# Fitting a minibinder to a cullin surface, swap by swap

A surface that mixes aromatic rings with positive charges poses a double problem. A binder has to cover the nonpolar parts closely, while offering partners to any polar groups it cuts off from water. The site considered here, on a CULLIN-2 domain-containing protein from Favolaschia claudopus, is of this kind: its helices present phenylalanines, tyrosines and arginines beside a short loop.

The target sequence, which may be a single domain of the protein: MAEELWRTDLEPTVAGILTGNEPLTFAAHAAVYSKIFNYVAEGKAKGSSEESQAQIYTQVQTFLDEHTKRIASAAPTSDDGELATYYDTEWDRFSSGAAVLHRLLNYLNRHYVFRKRAEGHLNIVTIRNLALGSWRENVFEPLSPRLEKASPNQEQVESIRNRLNSEELLDDKFKEMRITSPQPA

The starting binder, a helical design of 71 residues: MKKISKSNAKFIKKLIKAGVTVDFFEKVFKKFPNLEDEFLDFIENGGEKYEDNEDLTEEQQEMMEELKKSQ

Here is the predicted structure of the unmutated complex.
């Protein structure tokens, strides 16, 4: 049930968001949100709405884990300048996709994540923080020794590490997560 | 059912129909800070049930015109 929703209705959209291949319209976003809502509503009728939301959350978590591992495995192996450019390019794409994904799955943030955290389950986090955790664990930390060599500013790498370890990350702070200088507006 | 003003309900319906992409979420939701929650409430409560028989506000109309130009 949750597996069918994921494979048919959610996974293609999540993949498209995170790869940046096709922007969603407001209508497509609303349609996907409605599918999540309706699936959970069917679960409420059967007394299984928490299980339904936990299953979607786990599927998203697994996808993010695998996606970020693929990003790390594709990193340049030989050129420190190429690595820094690769990291920042992929970070820009991933962080933009994570923001869209957070909004798309905001049903989980508003209902599942909020409730689980209020009950003391602090390992359950918003979709944005779930994505950032996957990036930290699978991309930043494995690459960080090489990023330290590639960065002209080692304080920038440590600042990025500290921010990625925080559960409190504001949207305006995403630009500070680059290895190279931000592009002018 | 959570309340959404008639002009906001009309605005949400127009945003959905306009075919703009989610790249504009930041622009729209920064201009109208309560709108994202109302957008989600609209979807969850069967949006066609919300009354929308008021004109858009000036700010909403300006946003719609701006979004049409970006298409």
């Amino acid at each position: 049930m949750a597996e069918e929703l994921w494979r048919t209705d959610l996974e293609p959209t999540v993949a498209g968001i995170l790869t940046g291949n096709e922007p969603l319209t407001f209508a497509a976003h609303a349609a996907v949100y409605s599918k999540i809502f309706n699936y959970v509503a069917e679960g409420k009728a059967k007394g299984s709405s928490e299980e339904s939301q936990a299953q979607i959350y786990t599927q998203v978590q697994t996808f993010l884990d695998e996606h970020t591992k693929r990003i790390a495995s594709a990193a340049p192996t030989s050129d420190d300048g190429e690595l820094a450019t690769y990291y920042d390019t992929e970070w820009d794409r991933f962080s933009s996709g994570a923001a869209v994904l957070h909004r798309l799955l905001n049903y989980l943030n508003r209902h599942y994540v909020f409730r689980k955290r209020a009950e003391g389950h602090l390992n359950i986090v918003t979709i944005r923080n779930l994505a950032l955790g996957s990036w930290r664990e699978n991309v930043f930390e494995p690459l960080s020794p090489r990023l330290e060599k590639a960065s002209p500013n080692q304080e920038q790498v440590e600042s990025i590490r500290n921010r990625l370890n925080s559960e409190e990350l504001l949207d305006d702070k995403f630009k500070e997560m680059r290895i190279t200088s931000p592009q002018p507006a | 059912m959570k309340k959404i003003s008639k002009s906001n309900a009309k605005f949400i319906k127009k945003l959905i129909k306009a075919g703009v992409t989610v790249d504009f979420f930041e622009k729209v939701f920064k201009k109208f800070p309560n709108l994202e929650d109302e957008f989600l409430d609209f979807i969850e409560n069967g949006g066609e049930k919300y009354e929308d028989n008021e004109d858009l506000t000036e700010e909403q109309q300006e946003m719609m015109e701006e979004l049409k130009k970006s298409q």

All structures and outcomes below are predictions from computer models, and none has been checked by experiment.

At the start, the binder's Leu15, Val20, Phe25 and Phe39 gather around target Phe26. The backbones of binder Val20 and Val22 hydrogen-bond to those of target Phe26 and Leu24, respectively. The binder's third helix crosses target Tyr33 and turns acidic side chains toward target Arg103 and Arg110. Each round applies its swaps to the working design, meaning the best design so far, and is judged against it.

## Round 1: I16L

With I16L, predicted binding improves greatly. In the binder's first helix, Ile16 touches only target Ala27, whereas Leu16 reaches target Phe26 as well. The side chains are the same size, but leucine branches farther from the backbone, which probably brings its tip closer to the ring. The swap enters the working design.

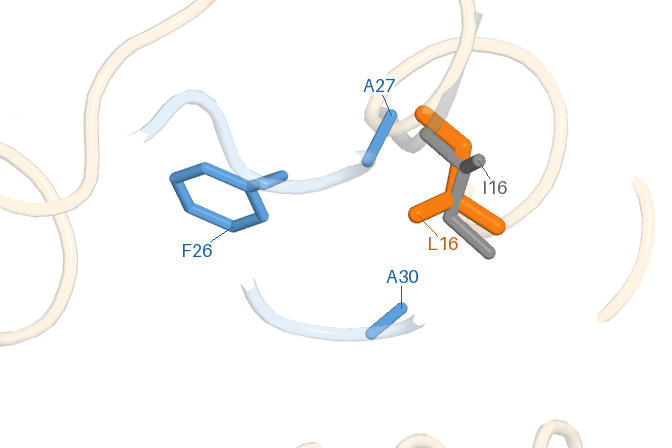
I16L beside target Phe26, Ala27 and Ala30, with the old side chain gray, the new one orange and target residues blue. Here and below, any dashes link polar atoms that lie close in one sampled model; some don't hold up in repeat predictions, and the text doesn't count them.

## Round 2: E26Q/E44R

For the E26Q/E44R variant, binding to the target is expected to deteriorate sharply. Binder Glu26, in the second helix, forms a salt bridge with target Arg103. Binder Glu44, in the third, hydrogen-bonds to target Tyr33, lies against the target's Tyr33, Phe37 and Tyr107, and pairs with its Arg110.

The variant cannot be placed reliably on the target, so its contacts are unknown. Repulsion between the new arginine and target Arg110 is plausible, although the swaps cannot be judged separately. Both are dropped.

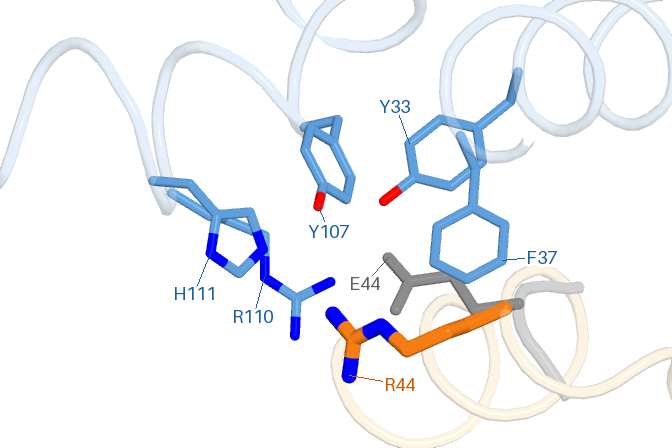
E44R laid onto the earlier design's pose, near target Tyr33, Phe37, Tyr107 and Arg110.

## Round 3: D41P/I43V

Modelled binding strength for D41P/I43V is far lower than for the working design. In the third helix, Asp41 pairs with target Arg110, and Ile43 rests against target Ala30, Tyr33 and Ser34. The variant binds in another orientation, where Pro41 finds no lasting partner and Val43 meets only target Tyr33. Proline may distort the helix while valine covers less surface, and either could contribute. Neither is kept.

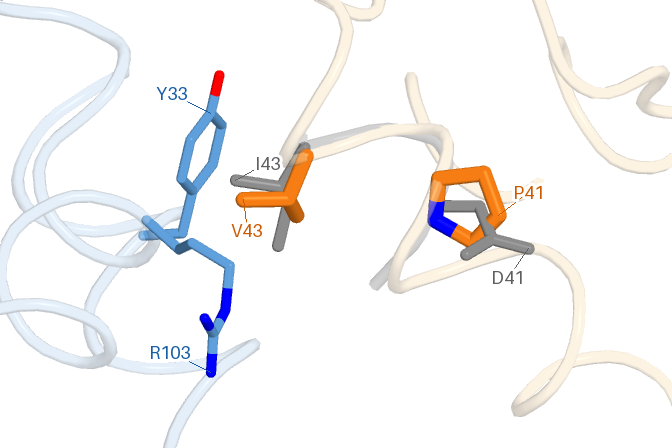
D41P/I43V near target Tyr33 and Arg103, with the old binder laid onto the new pose.

## Round 4: I43A

The affinity prediction for I43A shows a steep decline. Alanine still touches target Tyr33, and its backbone hydrogen-bonds to target Ser34, but it gives up isoleucine's packing against target Ala30 and Ser34. Binder Glu44 also loses touch with target Tyr107. This lone swap suggests that position 43 needs more nonpolar bulk than a methyl group supplies. Isoleucine stays.

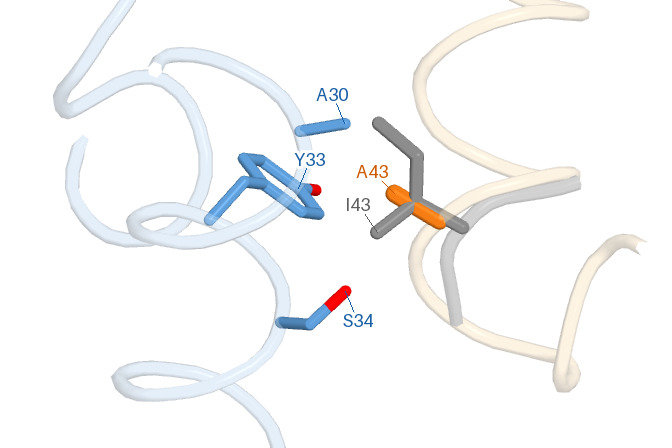
I43A beside target Ala30, Tyr33 and Ser34.

## Round 5: L40E/D41S

With L40E/D41S, computed binding improves. Leu40, in the third helix, lies against the target's Tyr33, Asn106 and Arg110, a rather polar setting for a hydrocarbon. Glu40 remains against the tyrosine and asparagine, adding a hydrogen bond to Asn106 and a salt bridge to Arg110.

Binder Ser41 has no consistent contact, so the pairing with target Arg110 effectively passes from position 41 to 40. The better polar match may explain the gain, though neither swap is tested alone. Both are carried forward, despite lost contacts between binder Val22 and target Leu24, and binder Glu44 and target Tyr107.

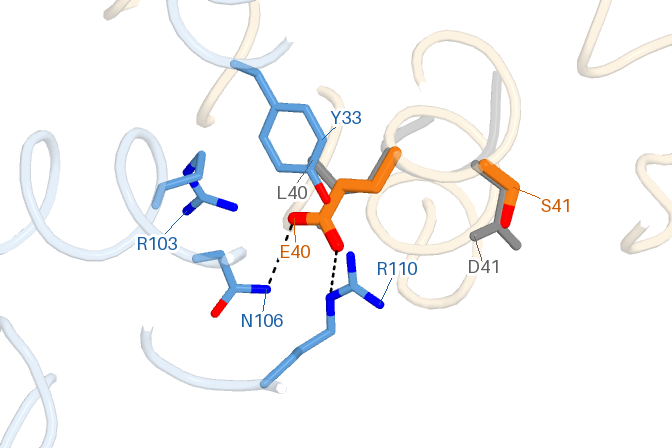
L40E/D41S near target Tyr33, Arg103, Asn106 and Arg110.

## Round 6: I12A/F25L

The I12A/F25L variant is predicted to bind less well. Position 12, in the first helix, only grazes target Phe26 with either side chain. In the second helix, Phe25 spans target Leu24, Thr25, Phe26 and His29, of which leucine retains only Phe26.

Binder Phe29, Phe39 and Ile43 also part from target Phe26, Ala30 and Ser34, respectively, while binder Leu16 and Val22 regain target Ala27 and Leu24. Loss of the broad ring is a likely cause, but I12A may share in it. The pair is discarded.

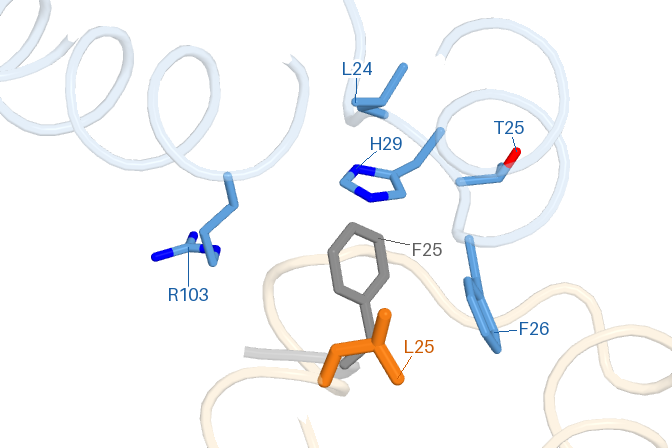
F25L among target Leu24, Thr25, Phe26 and His29.

## Round 7: L15M/E40R

Binding strength for L15M/E40R is modelled as lower than for the working design. The binder sits differently: position 15, in the first helix, leaves target Phe26 and merely brushes target Ser34. Arg40 lands against target Phe26, abandoning glutamate's bonds to target Asn106 and Arg110. A positive charge facing that arginine could help drive the rearrangement. The working design stands.

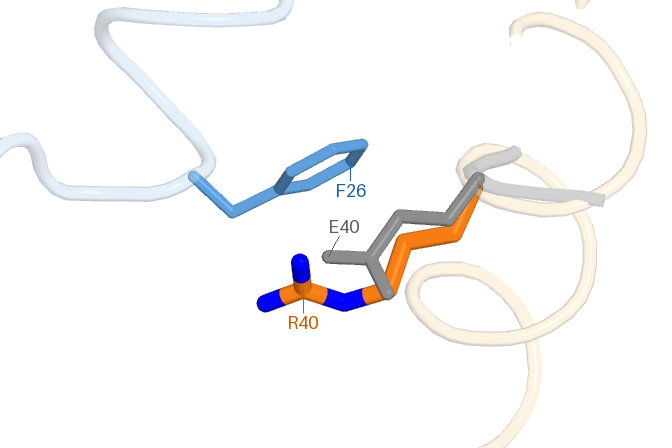
E40R beside target Phe26, with the old binder laid onto the new pose.

## Round 8: F25L/E36V

Predicted affinity for F25L/E36V falls far below that of the working design. Glu36, in the third helix, lies along target Arg103 and forms a salt bridge with it. The variant adopts a different pose, with Val36 against target Phe26 and Leu25 displaced to target Ala27, Ala30 and Ala31. The loss exceeds that of round 6, hinting that the salt bridge matters, although F25L has a different companion there. Neither swap is retained.

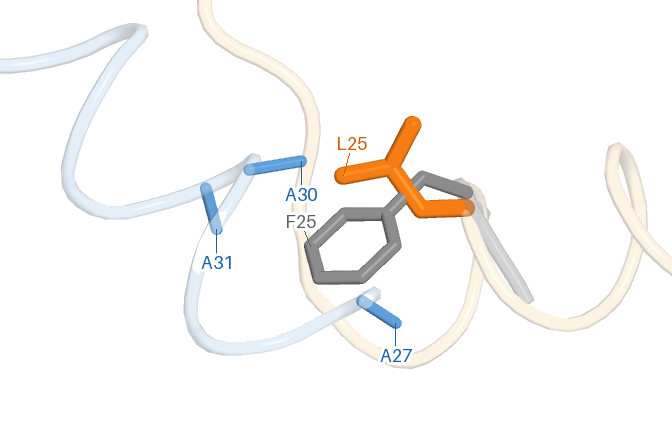
F25L near target Ala27, Ala30 and Ala31, with the old binder laid onto the new pose.

## Round 9: E44T

With E44T, predicted binding suffers badly. Threonine still touches target Phe37 but loses the hydrogen bond to target Tyr33 and the salt bridge to target Arg110, presumably because it is short and uncharged. Binder Asp37 now pairs with that arginine and binder Glu40 bonds to the tyrosine, yet these substitutes apparently cannot compensate. Glu44 remains in the binder.

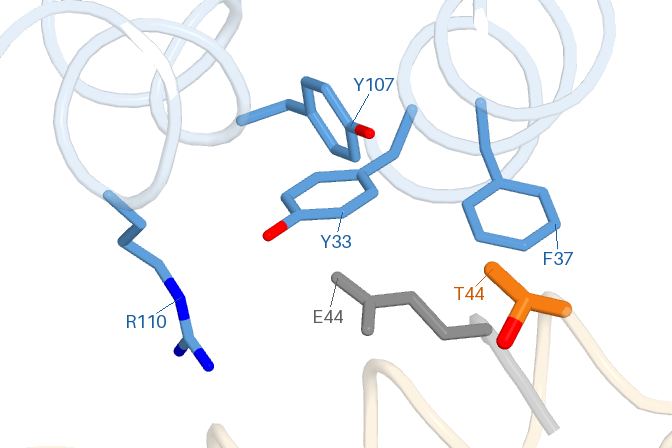
E44T among target Tyr33, Phe37, Tyr107 and Arg110.

## Round 10: F25Y/I43L

For F25Y/I43L, binding to the target is expected to improve. Tyr25 keeps a ring against target Leu24, Phe26 and His29 and adds a hydrogen bond to the histidine, though it no longer touches target Thr25. Leu43 covers target Ala30 and Tyr33 but releases Ser34. The new hydrogen bond is an appealing explanation, but leucine's preference for helices could also help. Both swaps join the working design.

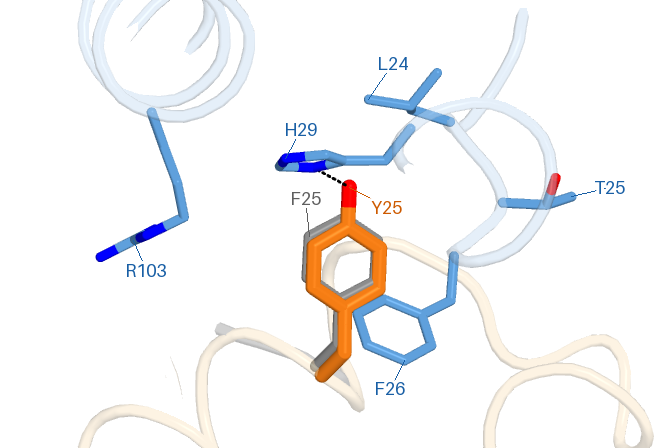
F25Y among target Leu24, Thr25, Phe26 and His29.

## Round 11: L43P

Computed binding strength for L43P is much lower than for the working design. Proline exchanges leucine's hold on target Ala30 and Tyr33 for contact with target Ser34. Next door, binder Glu44 loses both its packing and its hydrogen bond with target Tyr33. Proline lacks the amide hydrogen that helices rely on, so it probably unsettles its neighbours too. Leucine is kept.

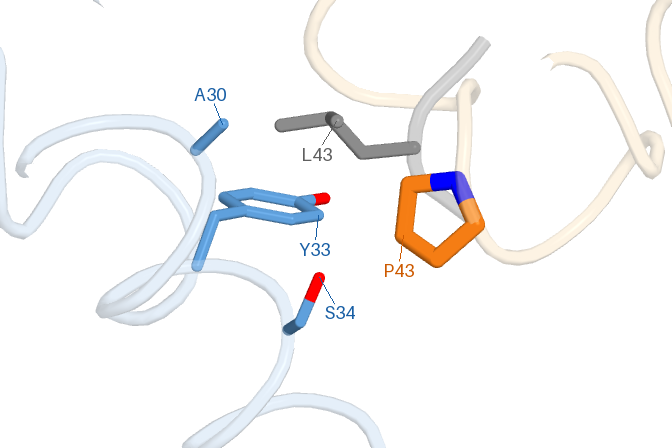
L43P beside target Ala30, Tyr33 and Ser34.

## Round 12: E26M

The affinity prediction for E26M shows no real departure from the working design. Binder Glu26 forms a salt bridge with target Arg103, whereas methionine simply lies against that arginine. Packing may offset the lost charge pair, or the bridge may be dispensable because binder Glu36 engages the same residue. With nothing gained, glutamate stays.

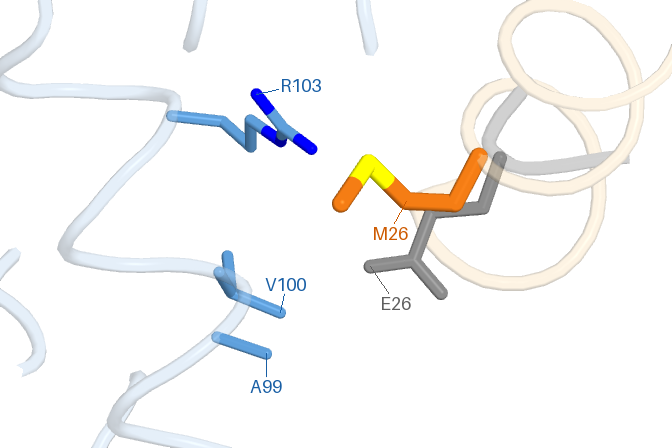
E26M near target Ala99, Val100 and Arg103.

## Round 13: L16T/E26K

With L16T/E26K, modelled binding suffers severely. Thr16 still touches target Phe26, as leucine does. Binder Lys26 cannot pair with target Arg103, and instead hydrogen-bonds to target Ser96 and leans on target Val100.

Meanwhile, the backbone hydrogen bonds from binder Val20 and Val22 disappear, as does the contact between binder Thr21 and target Pro23. The reversed charge, the smaller residue at 16, or both may pull this stretch out of register. Both swaps are set aside.

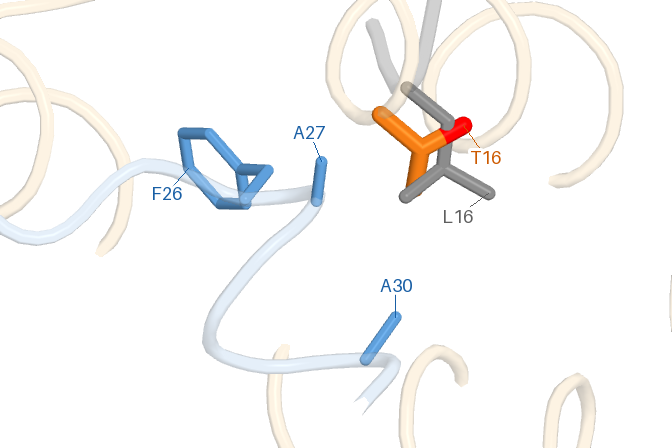
L16T beside target Phe26, Ala27 and Ala30.

## Round 14: V20Y/Y25T

The V20Y/Y25T variant is predicted to bind far more weakly. In the binder's loop, Tyr20 preserves valine's backbone hydrogen bond and packing with target Phe26. Thr25, however, maintains none of tyrosine's contacts with target Leu24, Phe26 and His29. The binder shifts, and its Phe39 leaves target Phe26. This points toward the missing ring at 25, without excluding an effect of added bulk at 20. The working design is unchanged.

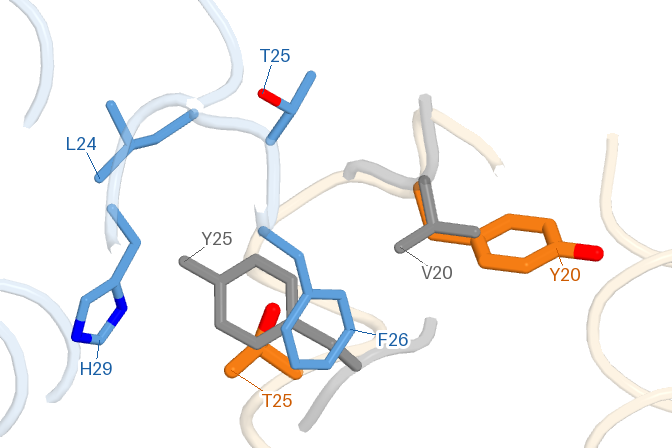
V20Y/Y25T near target Leu24, Thr25, Phe26 and His29.

## Round 15: E40F

Expected binding strength for E40F is lower than for the working design. Phenylalanine lies against target Tyr33, Asn106 and Arg110, much like the original leucine, but cannot supply glutamate's hydrogen bond or salt bridge. Binder Phe39 also loses target His29. This isolated swap supports the idea that polar pairing suits position 40 better than bulk does. Glutamate is retained.

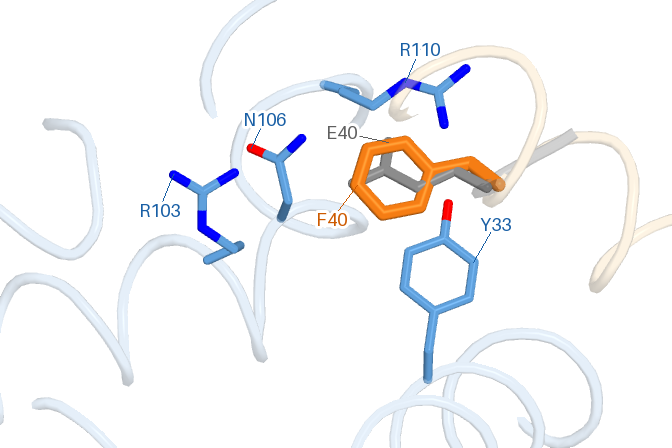
E40F among target Tyr33, Arg103, Asn106 and Arg110.

## The final design: I16L/F25Y/L40E/D41S/I43L

The best design overall comes from round 10. It is predicted to bind far better than the start, and its interface is modelled with confidence.

Its sequence: MKKISKSNAKFIKKLLKAGVTVDFYEKVFKKFPNLEDEFESFLENGGEKYEDNEDLTEEQQEMMEELKKSQ

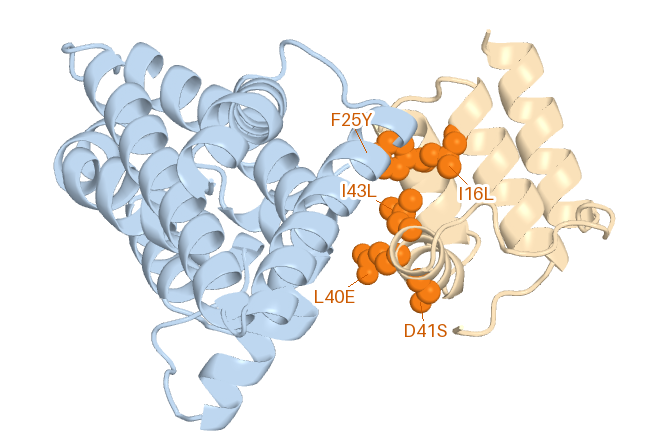
The whole final complex, with the target pale blue, the binder pale orange and side chains that differ from the start as orange spheres.

## What this target wants from a binder

The predictions favor a nonpolar enclosure for target Phe26, built from binder Leu15, Leu16, Val20, Tyr25, Phe29 and Phe39, alongside backbone hydrogen bonds from positions 20 and 22. Leucine is preferred to isoleucine at 16. Position 25 appears to need an aromatic ring, with tyrosine able to bond to target His29, although it is never changed alone.

Along the binder's third helix, the models favor leucine or isoleucine at 43, over target Ala30 and Tyr33. They also favor glutamates at 40 and 44, which share target Arg110 and hydrogen-bond to target Asn106 and Tyr33, respectively. Binder Glu36, facing target Arg103, seems worth keeping, while position 26 tolerates methionine and position 41 need not touch the target.

The predictions argue against proline in the third helix and against short side chains at 43 or 44. On the less direct evidence of paired swaps, they also discourage removing the ring at 25 or placing positive charges opposite the target's arginines.